# Side-chain requirements of a nanobody designed against a DUF5666 protein

The target is a DUF5666 domain-containing protein from Planctomycetia.

Target sequence, possibly a single domain: MLRRTFALAAVAALVFAFNPIQAEDTKPGTHEGKVVKAEAGKLTMTDKDGKHEHTHTIPASAKVTCDGKECKVEDLKPGSSVKVVTEKKEDKVMVVRVEAKKAD

Starting nanobody (VHH), numbered sequentially: EVQLLESGGGEVQPGGSLRLSCAASGFTISESSMSWYRQAPGKQREWVSTIFTSGFTNYAESVKGRFTISRDNAKNTLYLQMSSLRAEDTAVYYCARSVPRPYDYGDGSYELVWGQGTLVTVKP

Structure prediction before any mutation:
């Protein structure tokens, strides 16, 4: 039984922490990329350079638009350009807005 | 425990082919975006290719048309098929897994988990 979760994941996280900020633009505020997949409450998108993907939790309170018009996150199509805007609320970074372009 | 073990490196003549493997344990490979990176002597580690959770792929311009990333979900293994190899492809090749940060606050950040690397040498 794991008593100390110092396993590979914890050690690996510490090892890779040396470069996470420089390798990725993960600052709160604005995250741009392409849609990889989308479902209710979740949006997976590439980073700006198309090298990696990450998944945002999209709360029901977030405003979602497609070409300036209200749409649902689960209707975003793979390959569409997308911008995710976050804000810090009570020590958490949360998505407040999703803007998709050229919804094919 | 998450582990990535690369294999398949070796010496090859220019124009030759080689297939690298990355055996994954501790997670299901199809549920993560998986990448290959490489590091030539005296240079920074550089991105080579990614296969996304959707199955789509992307490549660095320098390897497009010559390298193919793929995965075998039954074997939980990532592959890099390299062909038309050049001296410039000589490097240690690393498998990498993208994982969400443990304390994700909705900012979309991730961490890379690396394998140990496998050396590919393309003879001059």
């Amino acid at each position: 039984m794991l008593r100390r979760t110092f396993a590979l994941a914890a050690v690996a996280a510490l090892v890779f922490a040396f470069n996470p900020i420089q390798a990725e633009d993960t600052k709160p505020g604005t995250h741009e990329g392409k849609v990889v997949k989308a479902e209710a409450g979740k949006l997976t998108m590439t980073d700006k350079d198309g090298k990696h993907e990450h998944t945002h939790t999209i709360p029901a309170s977030a405003k979602v638009t497609c070409d300036g018009k209200e749409c649902k996150v689960e209707d975003l199509k793979p390959g569409s350009s997308v911008k995710v805007v976050t804000e810090k609320k009570e020590d958490k970074v949360m998505v407040v807005r999703v803007e998709a372009k050229k919804a094919d | 425990e998450v582990q990535l073990l690369e294999s398949g490196g070796g010496e090859v003549q220019p124009g030759g082919s080689l297939r690298l493997s990355c055996a994954a344990s501790g997670f299901t490979i199809s549920e993560s975006s998986m990448s290959w990176y490489r590091q030539a002597p005296g240079k920074q580690r550089e991105w080579v290719s990614t296969i996304f959770t959707s199955g789509f792929t992307n490549y660095a311009e320098s390897v497009k048309g010559r390298f193919t990333i793929s995965r075998d979900n039954a074997k939980n293994t990532l592959y890099l098929q390299m062909s038309s190899l050049r001296a410039e492809d000589t490097a240690v090749y690393y498998c990498a897994r993208s994982v969400p940060r443990p304390y994700d606050y909705g900012d979309g950040s991730y961490e890379l988990v690396w394998g140990q690397g496998t050396l590919v040498t393309v003879k001059p």

All structures and binding outcomes described here are computed predictions, not measurements.

## 1. p.Ser33Tyr and p.Val113Phe

Introducing p.Ser33Tyr in CDR1 and p.Val113Phe in CDR3 is predicted to destabilize the complex severely. Binder Ser33 originally rests against target Glu53, whereas Val113 has no stable partner. The variant cannot be placed reliably, so crowding by the larger tyrosine is only a possible cause. The starting nanobody remains the template, meaning the best design so far, from which the next is made and against which it is judged.

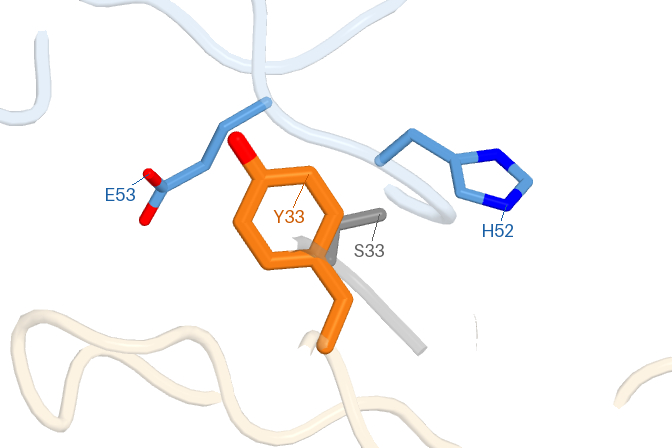
The p.Ser33Tyr substitution near target His52 and Glu53, with the old side chain gray, the new one orange and target residues blue. Throughout, dashed lines are the polar contacts of just the one model drawn; some don't hold up in repeat predictions, and the text doesn't count them.

## 2. p.Phe52Tyr and p.Tyr110Asp

With p.Phe52Tyr in CDR2 and p.Tyr110Asp in CDR3, the modelled interface deteriorates sharply. In the template, Phe52 lies across target Val36, Thr46, Lys51, His52 and Glu53, while Tyr110 meets target Glu24 and His52. No dependable binding geometry emerges for the variant. Either burying a hydroxyl or exchanging an aromatic ring for a charge could be responsible.

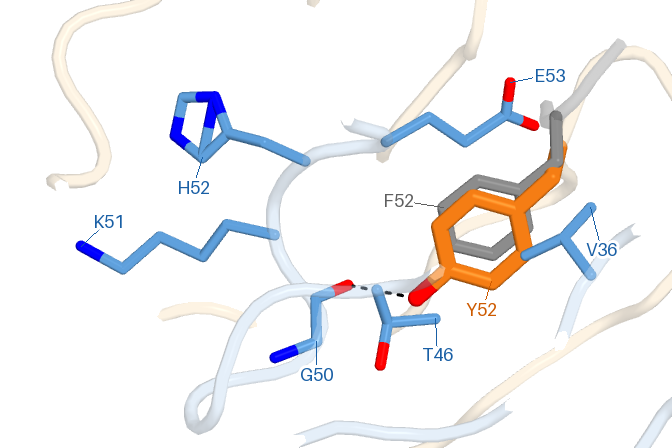
The p.Phe52Tyr substitution with target Val36, Thr46 and Gly50 to Glu53.

## 3. p.Phe52Lys

On its own, p.Phe52Lys is expected to hurt binding. A flexible, charged chain replaces the ring that spans target Val36, Thr46 and Lys51 to Glu53, and the nanobody's position becomes uncertain. This patch appears to prefer a broad nonpolar surface, despite the nearby glutamate.

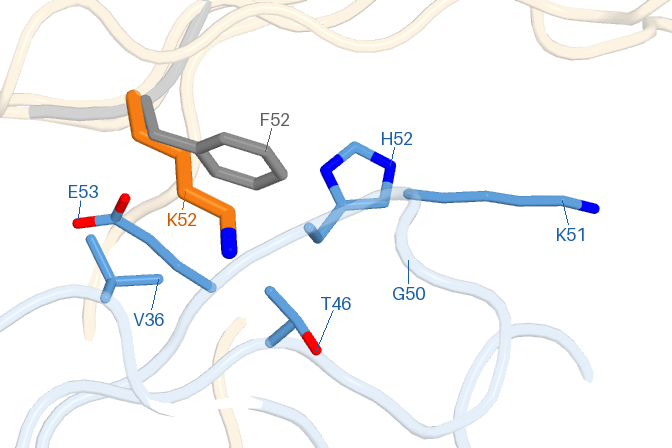
The p.Phe52Lys variant overlaid on the template's pose, with target Val36, Thr46 and Gly50 to Glu53.

## 4. p.Thr53Arg

The CDR2 substitution p.Thr53Arg is predicted to destabilize the complex greatly. Binder Thr53 fits against target Glu53 and hydrogen-bonds to it through backbone and side chain. Arginine could in principle form a salt bridge, yet no credible arrangement results. A complementary charge seems a poor replacement for a short, well-positioned hydroxyl.

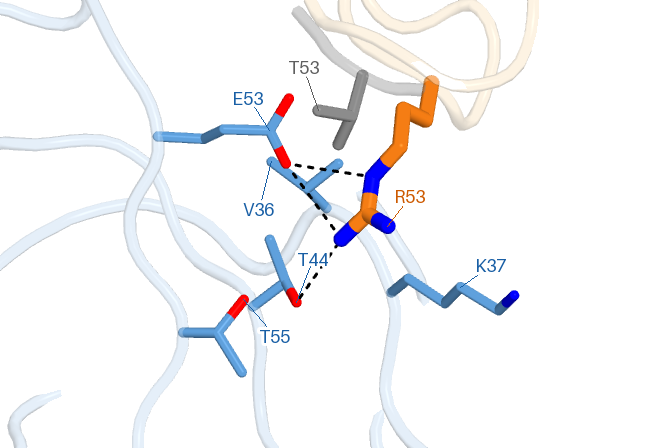
The p.Thr53Arg substitution among target Val36, Lys37, Thr44, Glu53 and Thr55.

## 5. p.Ser35Tyr and p.Asn58His

Combining p.Ser35Tyr in CDR1 with p.Asn58His in CDR2 is expected to hurt considerably. In the template, Ser35 only grazes target Lys51 and His52, and Asn58 hydrogen-bonds to the backbone of target Gly50. Both replacements add bulk and may crowd this stretch, but the variant's placement is too uncertain to tell.

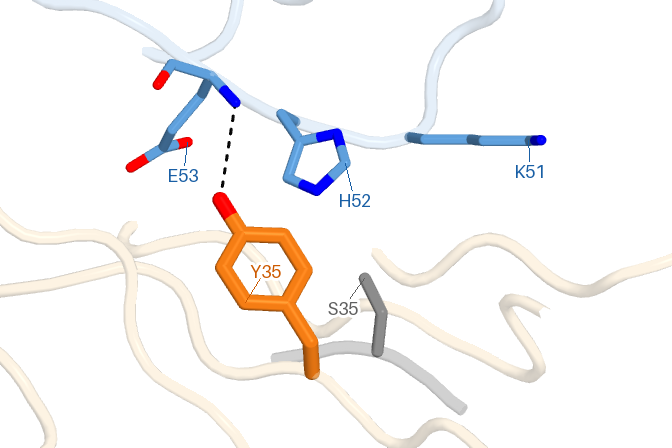
The p.Ser35Tyr substitution beside target Lys51, His52 and Glu53.

## 6. p.Gly108Pro and p.Leu112Val

With p.Gly108Pro and p.Leu112Val, both in CDR3, the modelled interface improves greatly. The backbone hydrogen bond from Gly108 to target His54 gives way to a glancing contact between Pro108 and target His31. Val112 scarcely reaches target His52, against which leucine had rested. The nanobody repositions: its framework Tyr37 loses a hydrogen bond to target His52, while its Ser98 and Pro100 settle against target His52 and His54, respectively.

Proline restricts backbone motion and may hold CDR3 in a shape that favors this packing, although neither substitution is tested alone. Both are carried forward in the new template.

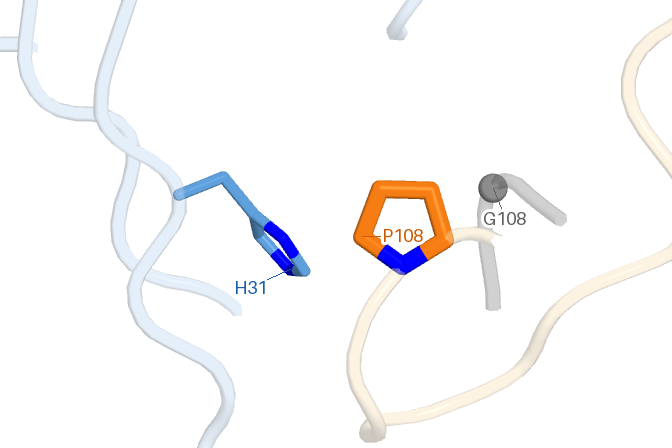
The p.Gly108Pro substitution near target His31, with the previous binder overlaid on the new pose.

## 7. p.Phe52Met and p.Phe56Ile

The CDR2 pair p.Phe52Met and p.Phe56Ile is predicted to destabilize the complex strongly. The template's Phe52 covers the patch around target Val36 and Thr46, and its Phe56 touches target Gly79. Without these rings, no reliable pose is found. Both replacements are nonpolar, which suggests that hydrophobicity alone is insufficient at one position or both.

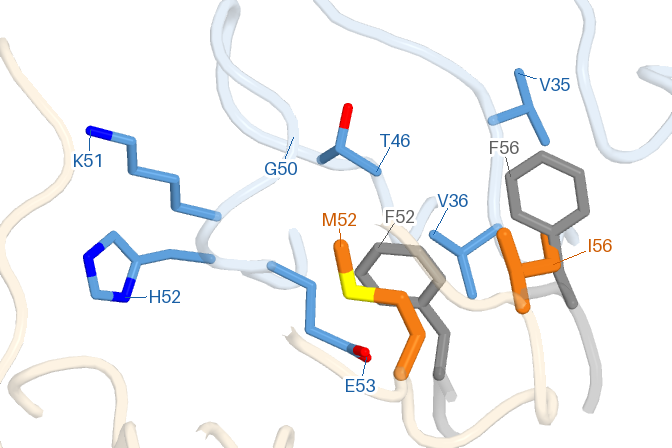
The p.Phe52Met and p.Phe56Ile substitutions with target Val35, Val36, Thr46 and Gly50 to Glu53.

## 8. p.Thr50Gln

In CDR2, p.Thr50Gln is expected to hurt binding severely. Binder Thr50 sits against target Lys51 and hydrogen-bonds to its backbone, whereas the glutamine variant has no well-defined placement. Glutamine can also donate hydrogen bonds, but it may be too long for so close an approach.

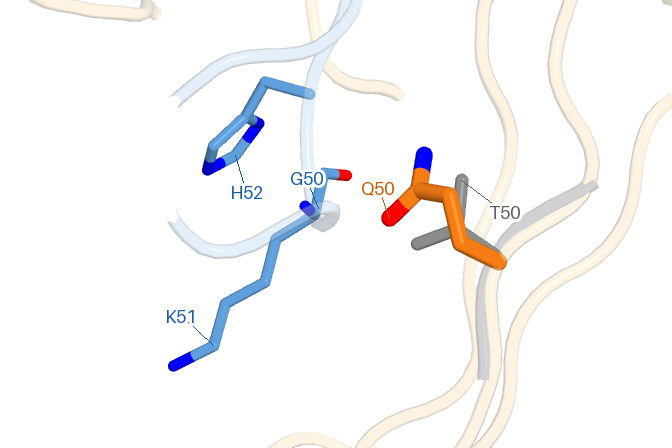
The p.Thr50Gln variant overlaid on the template's pose, with target Gly50, Lys51 and His52.

## 9. p.Phe56Met

The CDR2 substitution p.Phe56Met is predicted to stabilize the complex. Where phenylalanine leans on target Gly79, methionine lies against target Val36. Its flexible, unbranched chain plausibly adapts better to this nonpolar side chain, which binder Phe52 also contacts. Met56 joins Pro108 and Val112 in the template.

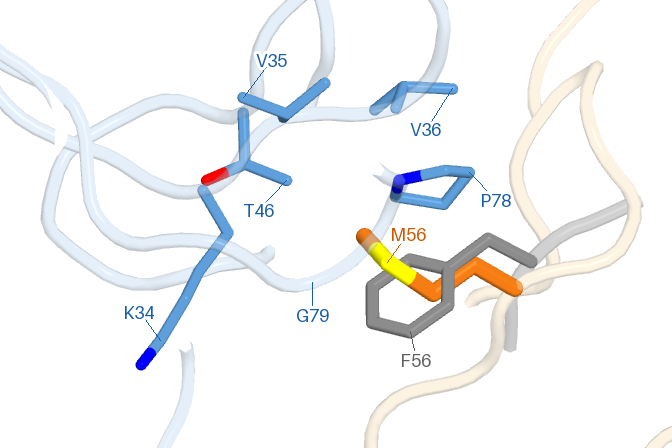
The p.Phe56Met substitution among target Lys34 to Val36, Thr46, Pro78 and Gly79.

## 10. p.Asp104Pro and p.Val112Leu

Pairing p.Asp104Pro with the reversion p.Val112Leu in CDR3 leaves the modelled interface essentially unchanged in quality. Asp104 has no persistent contact, and Pro104 merely brushes target Val93. Leu112 regains its packing against target His52 without evident benefit. This hints that Pro108 matters more than Val112 in design 6, although the accompanying substitution prevents a firm conclusion. The template is retained.

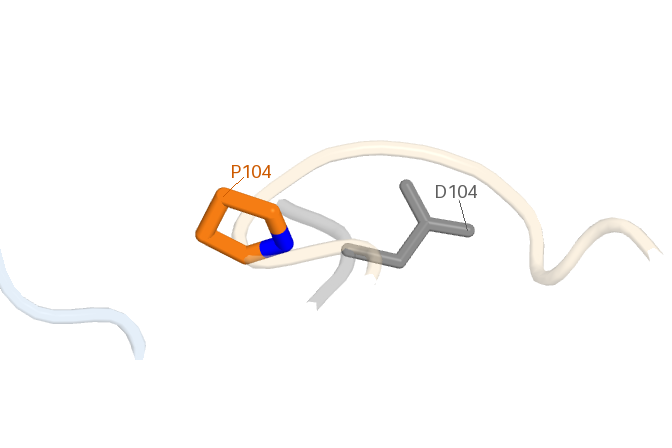
The p.Asp104Pro substitution, with no target residue close enough to be drawn.

## 11. p.Thr53Leu

After p.Thr53Leu, the modelled interface deteriorates markedly. Leucine still touches target Glu53, but the backbone and side-chain hydrogen bonds of threonine disappear. A nonpolar group now faces a carboxylate, and together with design 4 this points to a need for a compact hydrogen-bond donor.

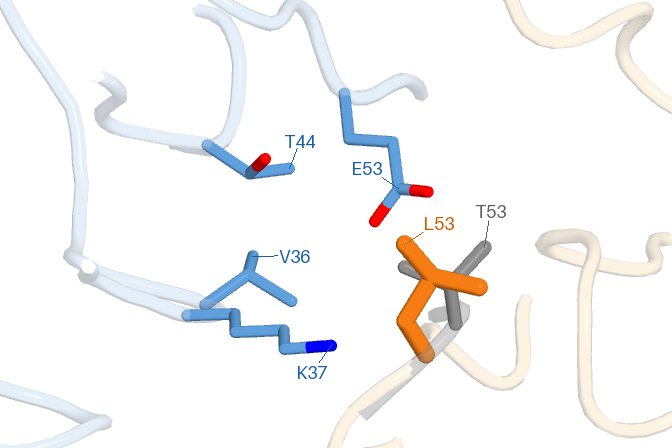
The p.Thr53Leu substitution with target Val36, Lys37, Thr44 and Glu53.

## 12. p.Phe52Ile

The single substitution p.Phe52Ile is expected to hurt greatly. Isoleucine keeps contact with target Val36, Thr46 and Glu53 but not with Gly50, Lys51 and His52, which phenylalanine also covers in this template. As the pose shifts, binder Thr50 and Ser54 lose their hydrogen bonds to the target backbone at Lys51 and Val36. New contacts from binder Ser33 and Tyr110 do not compensate. The branched chain seems too short to span the patch.

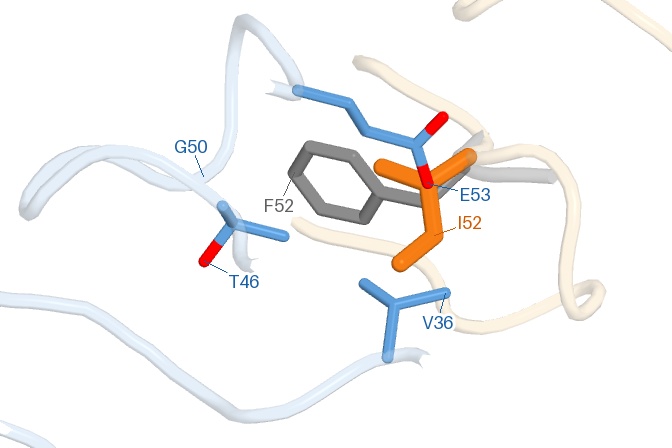
The p.Phe52Ile substitution near target Val36, Thr46, Gly50 and Glu53, with the template overlaid on the new pose.

## 13. p.Thr53Ala and p.Asp107Ser

Together, p.Thr53Ala in CDR2 and p.Asp107Ser in CDR3 are predicted to destabilize the complex substantially. Ala53 retains only the backbone hydrogen bond to target Glu53, while binder position 107 trades faint contacts with target Thr26 and His31 for a faint contact with Asp25. In the altered pose, binder Ser33 bonds to target Glu53, but Phe52 loses its packing and Ser54 its hydrogen bond at target Val36. The missing threonine hydroxyl is the likelier cause, though it is not isolated here.

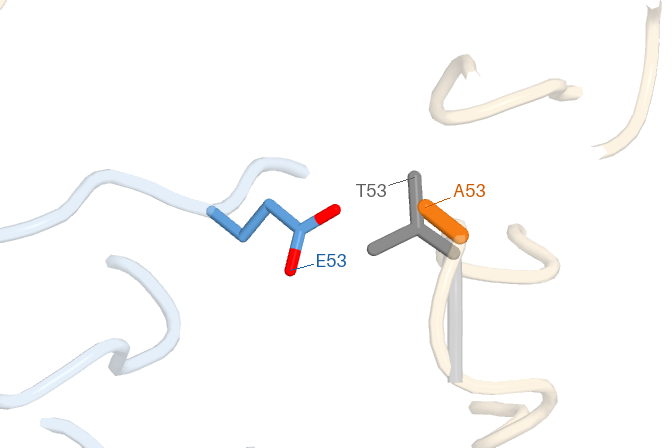
The p.Thr53Ala substitution beside target Glu53, with the template overlaid on the new pose.

## 14. p.Phe52Asp

With p.Phe52Asp, the modelled interface deteriorates severely. Aspartate contacts only target Val36 and Glu53, bringing its negative charge close to that of the glutamate. The nanobody moves, and its Ser54 and Asn58 lose their hydrogen bonds to the target backbone, although Met56 reaches target Gly79 and Pro108 reaches target Thr26. Repulsion probably compounds the loss of the ring.

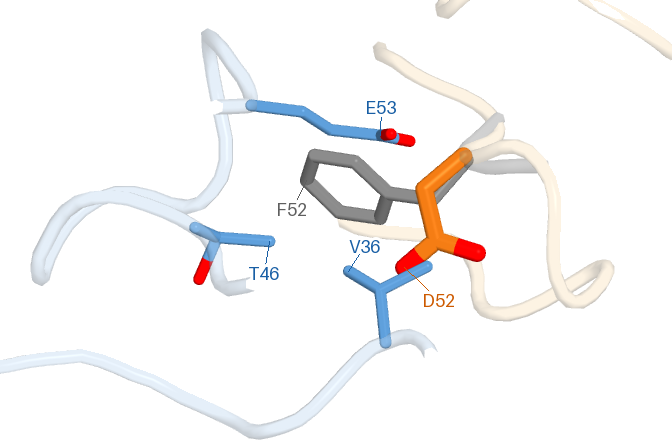
The p.Phe52Asp substitution near target Val36, Thr46 and Glu53, with the template overlaid on the new pose.

## 15. p.Phe52Trp and p.Tyr105Thr

A design carrying p.Phe52Trp and the CDR3 substitution p.Tyr105Thr is expected to hurt binding considerably. Tryptophan, though larger than phenylalanine, loses contact with target Lys51 and His52, and Thr105 lacks the tyrosine's packing against target Lys88 and Val93. Binder Met56 and Tyr110 gain contacts, but Ser54 loses its hydrogen bond and Pro100 leaves target His54. A poorly fitting ring, a lost CDR3 support or both may account for the result.

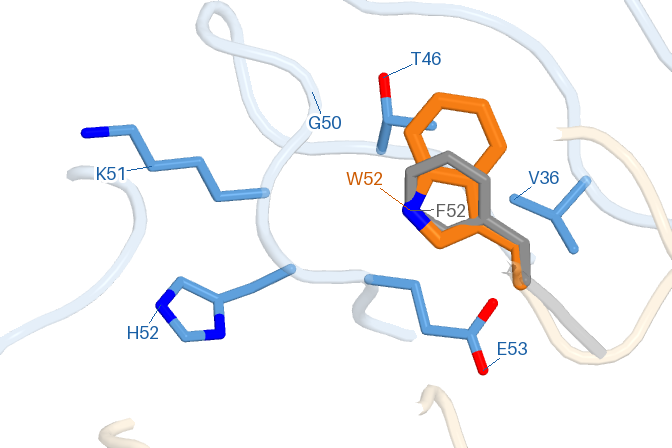
The p.Phe52Trp substitution near target Val36, Thr46 and Gly50 to Glu53, with the template overlaid on the new pose.

## 16. p.Ser33Thr and p.Asp107Glu

The substitutions p.Ser33Thr and p.Asp107Glu are together expected neither to help nor to hurt. Thr33 preserves serine's packing against target Glu53 and adds a hydrogen bond, while Glu107, like aspartate, only skims target His31. The pose shifts, and the contacts do not explain why the added bond brings no gain. Neither substitution is carried forward.

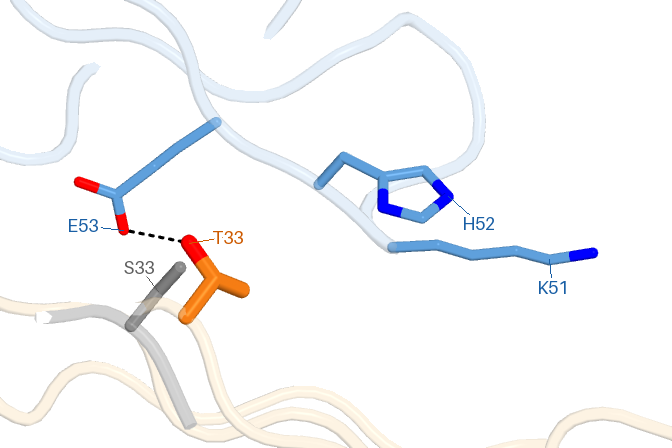
The p.Ser33Thr substitution beside target Lys51, His52 and Glu53.

## 17. p.Phe52Ser

Introducing p.Phe52Ser is predicted to destabilize the complex strongly. The ring's broad coverage shrinks to marginal contact with target Val36 and Glu53. Binder Ser33 takes over from Thr50 in bonding to the backbone of target Lys51, Asn58 switches from target Gly50 to Asp49, and Pro100 parts from target His54. These rearranged hydrogen bonds apparently cannot replace the lost packing.

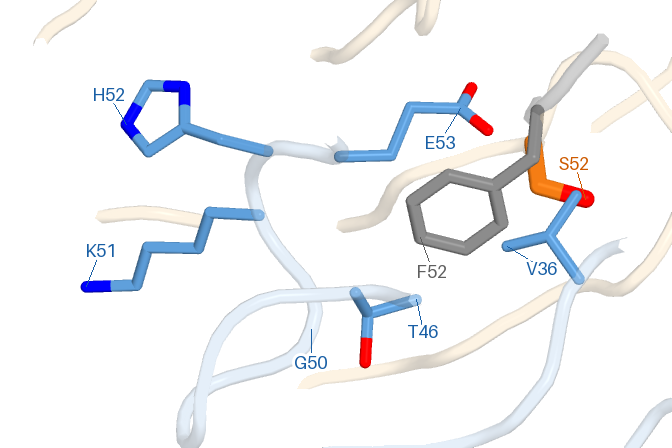
The p.Phe52Ser substitution with target Val36, Thr46 and Gly50 to Glu53.

## 18. p.Thr50Lys and p.Tyr105Asp

When p.Thr50Lys accompanies p.Tyr105Asp, the modelled interface deteriorates sharply. Binder Lys50 keeps the hydrogen bond to the backbone of target Lys51 but loses threonine's packing there. Asp105 gives up target Lys88 and Val93 for a slight contact with target Lys27. The pose changes, and although binder Ser33 and Asn58 form new hydrogen bonds, Phe52 separates from target Lys51 and His52. Excess length at position 50 would agree with design 8, but the lost tyrosine may also contribute.

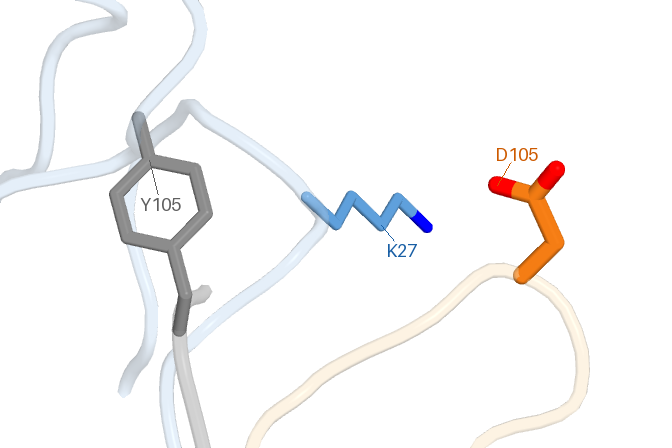
The p.Tyr105Asp substitution near target Lys27, with the template overlaid on the new pose.

## 19. p.Ser54Phe and p.Asn58Ser

The CDR2 pair p.Ser54Phe and p.Asn58Ser is expected to hurt greatly. Phe54 lies against target Val36 and Lys37 but lacks serine's hydrogen bond to the Val36 backbone. Ser58 preserves asparagine's bond to the backbone of target Gly50, a residue that framework Trp47 also reaches in the shifted pose. The lost bond and added bulk at position 54 are plausible causes, though the substitutions are not separated.

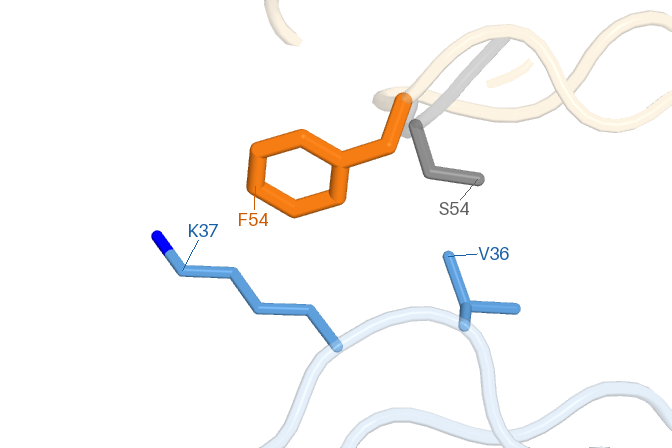
The p.Ser54Phe substitution near target Val36 and Lys37, with the template overlaid on the new pose.

## The resulting design and the target's preferences

Design 9 is the best overall. It carries p.Phe56Met, p.Gly108Pro and p.Leu112Val, and its confidently modelled interface is greatly improved over that of the starting nanobody.

Final sequence: EVQLLESGGGEVQPGGSLRLSCAASGFTISESSMSWYRQAPGKQREWVSTIFTSGMTNYAESVKGRFTISRDNAKNTLYLQMSSLRAEDTAVYYCARSVPRPYDYGDPSYEVVWGQGTLVTVKP

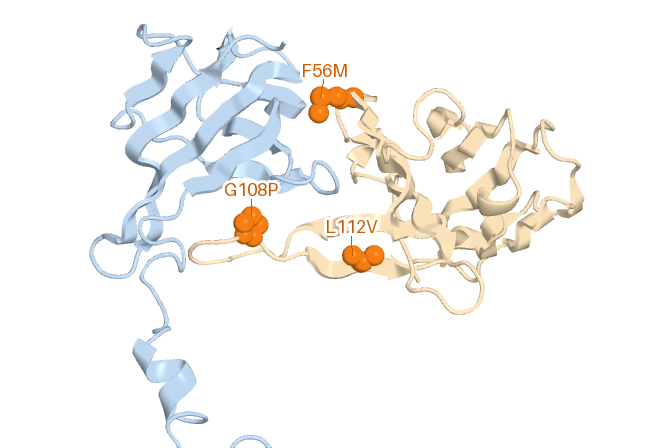
The whole final complex, with the target pale blue, the binder pale orange and side chains that differ from the start as orange spheres.

The predictions favor a CDR2 that fits closely over target Val36, Thr46 and Gly50 to Glu53. At its center is the flat ring of binder Phe52, since every design that replaces it fares worse, although tyrosine, methionine and tryptophan appear only alongside other substitutions. Short polar residues surround it: Thr53 bonds to target Glu53, while Thr50, Ser54 and Asn58 bond to the target backbone. The evidence is most direct for the threonines. Binder position 56 prefers flexible methionine to phenylalanine, and position 33 accommodates a small hydroxyl-bearing residue.

In CDR3, the predictions favor Pro108, with valine or apparently leucine at position 112. In the final complex, binder Ser98, Pro100, Pro108 and Tyr110 engage the target's His52 and His54 between them, and aromatic Tyr105 rests on target Lys88 and Val93. The predictions argue against shrinking or charging position 52, lengthening Thr50 or Thr53 and, less certainly, placing bulky rings at the interfacial serines or removing the contacting CDR3 tyrosines.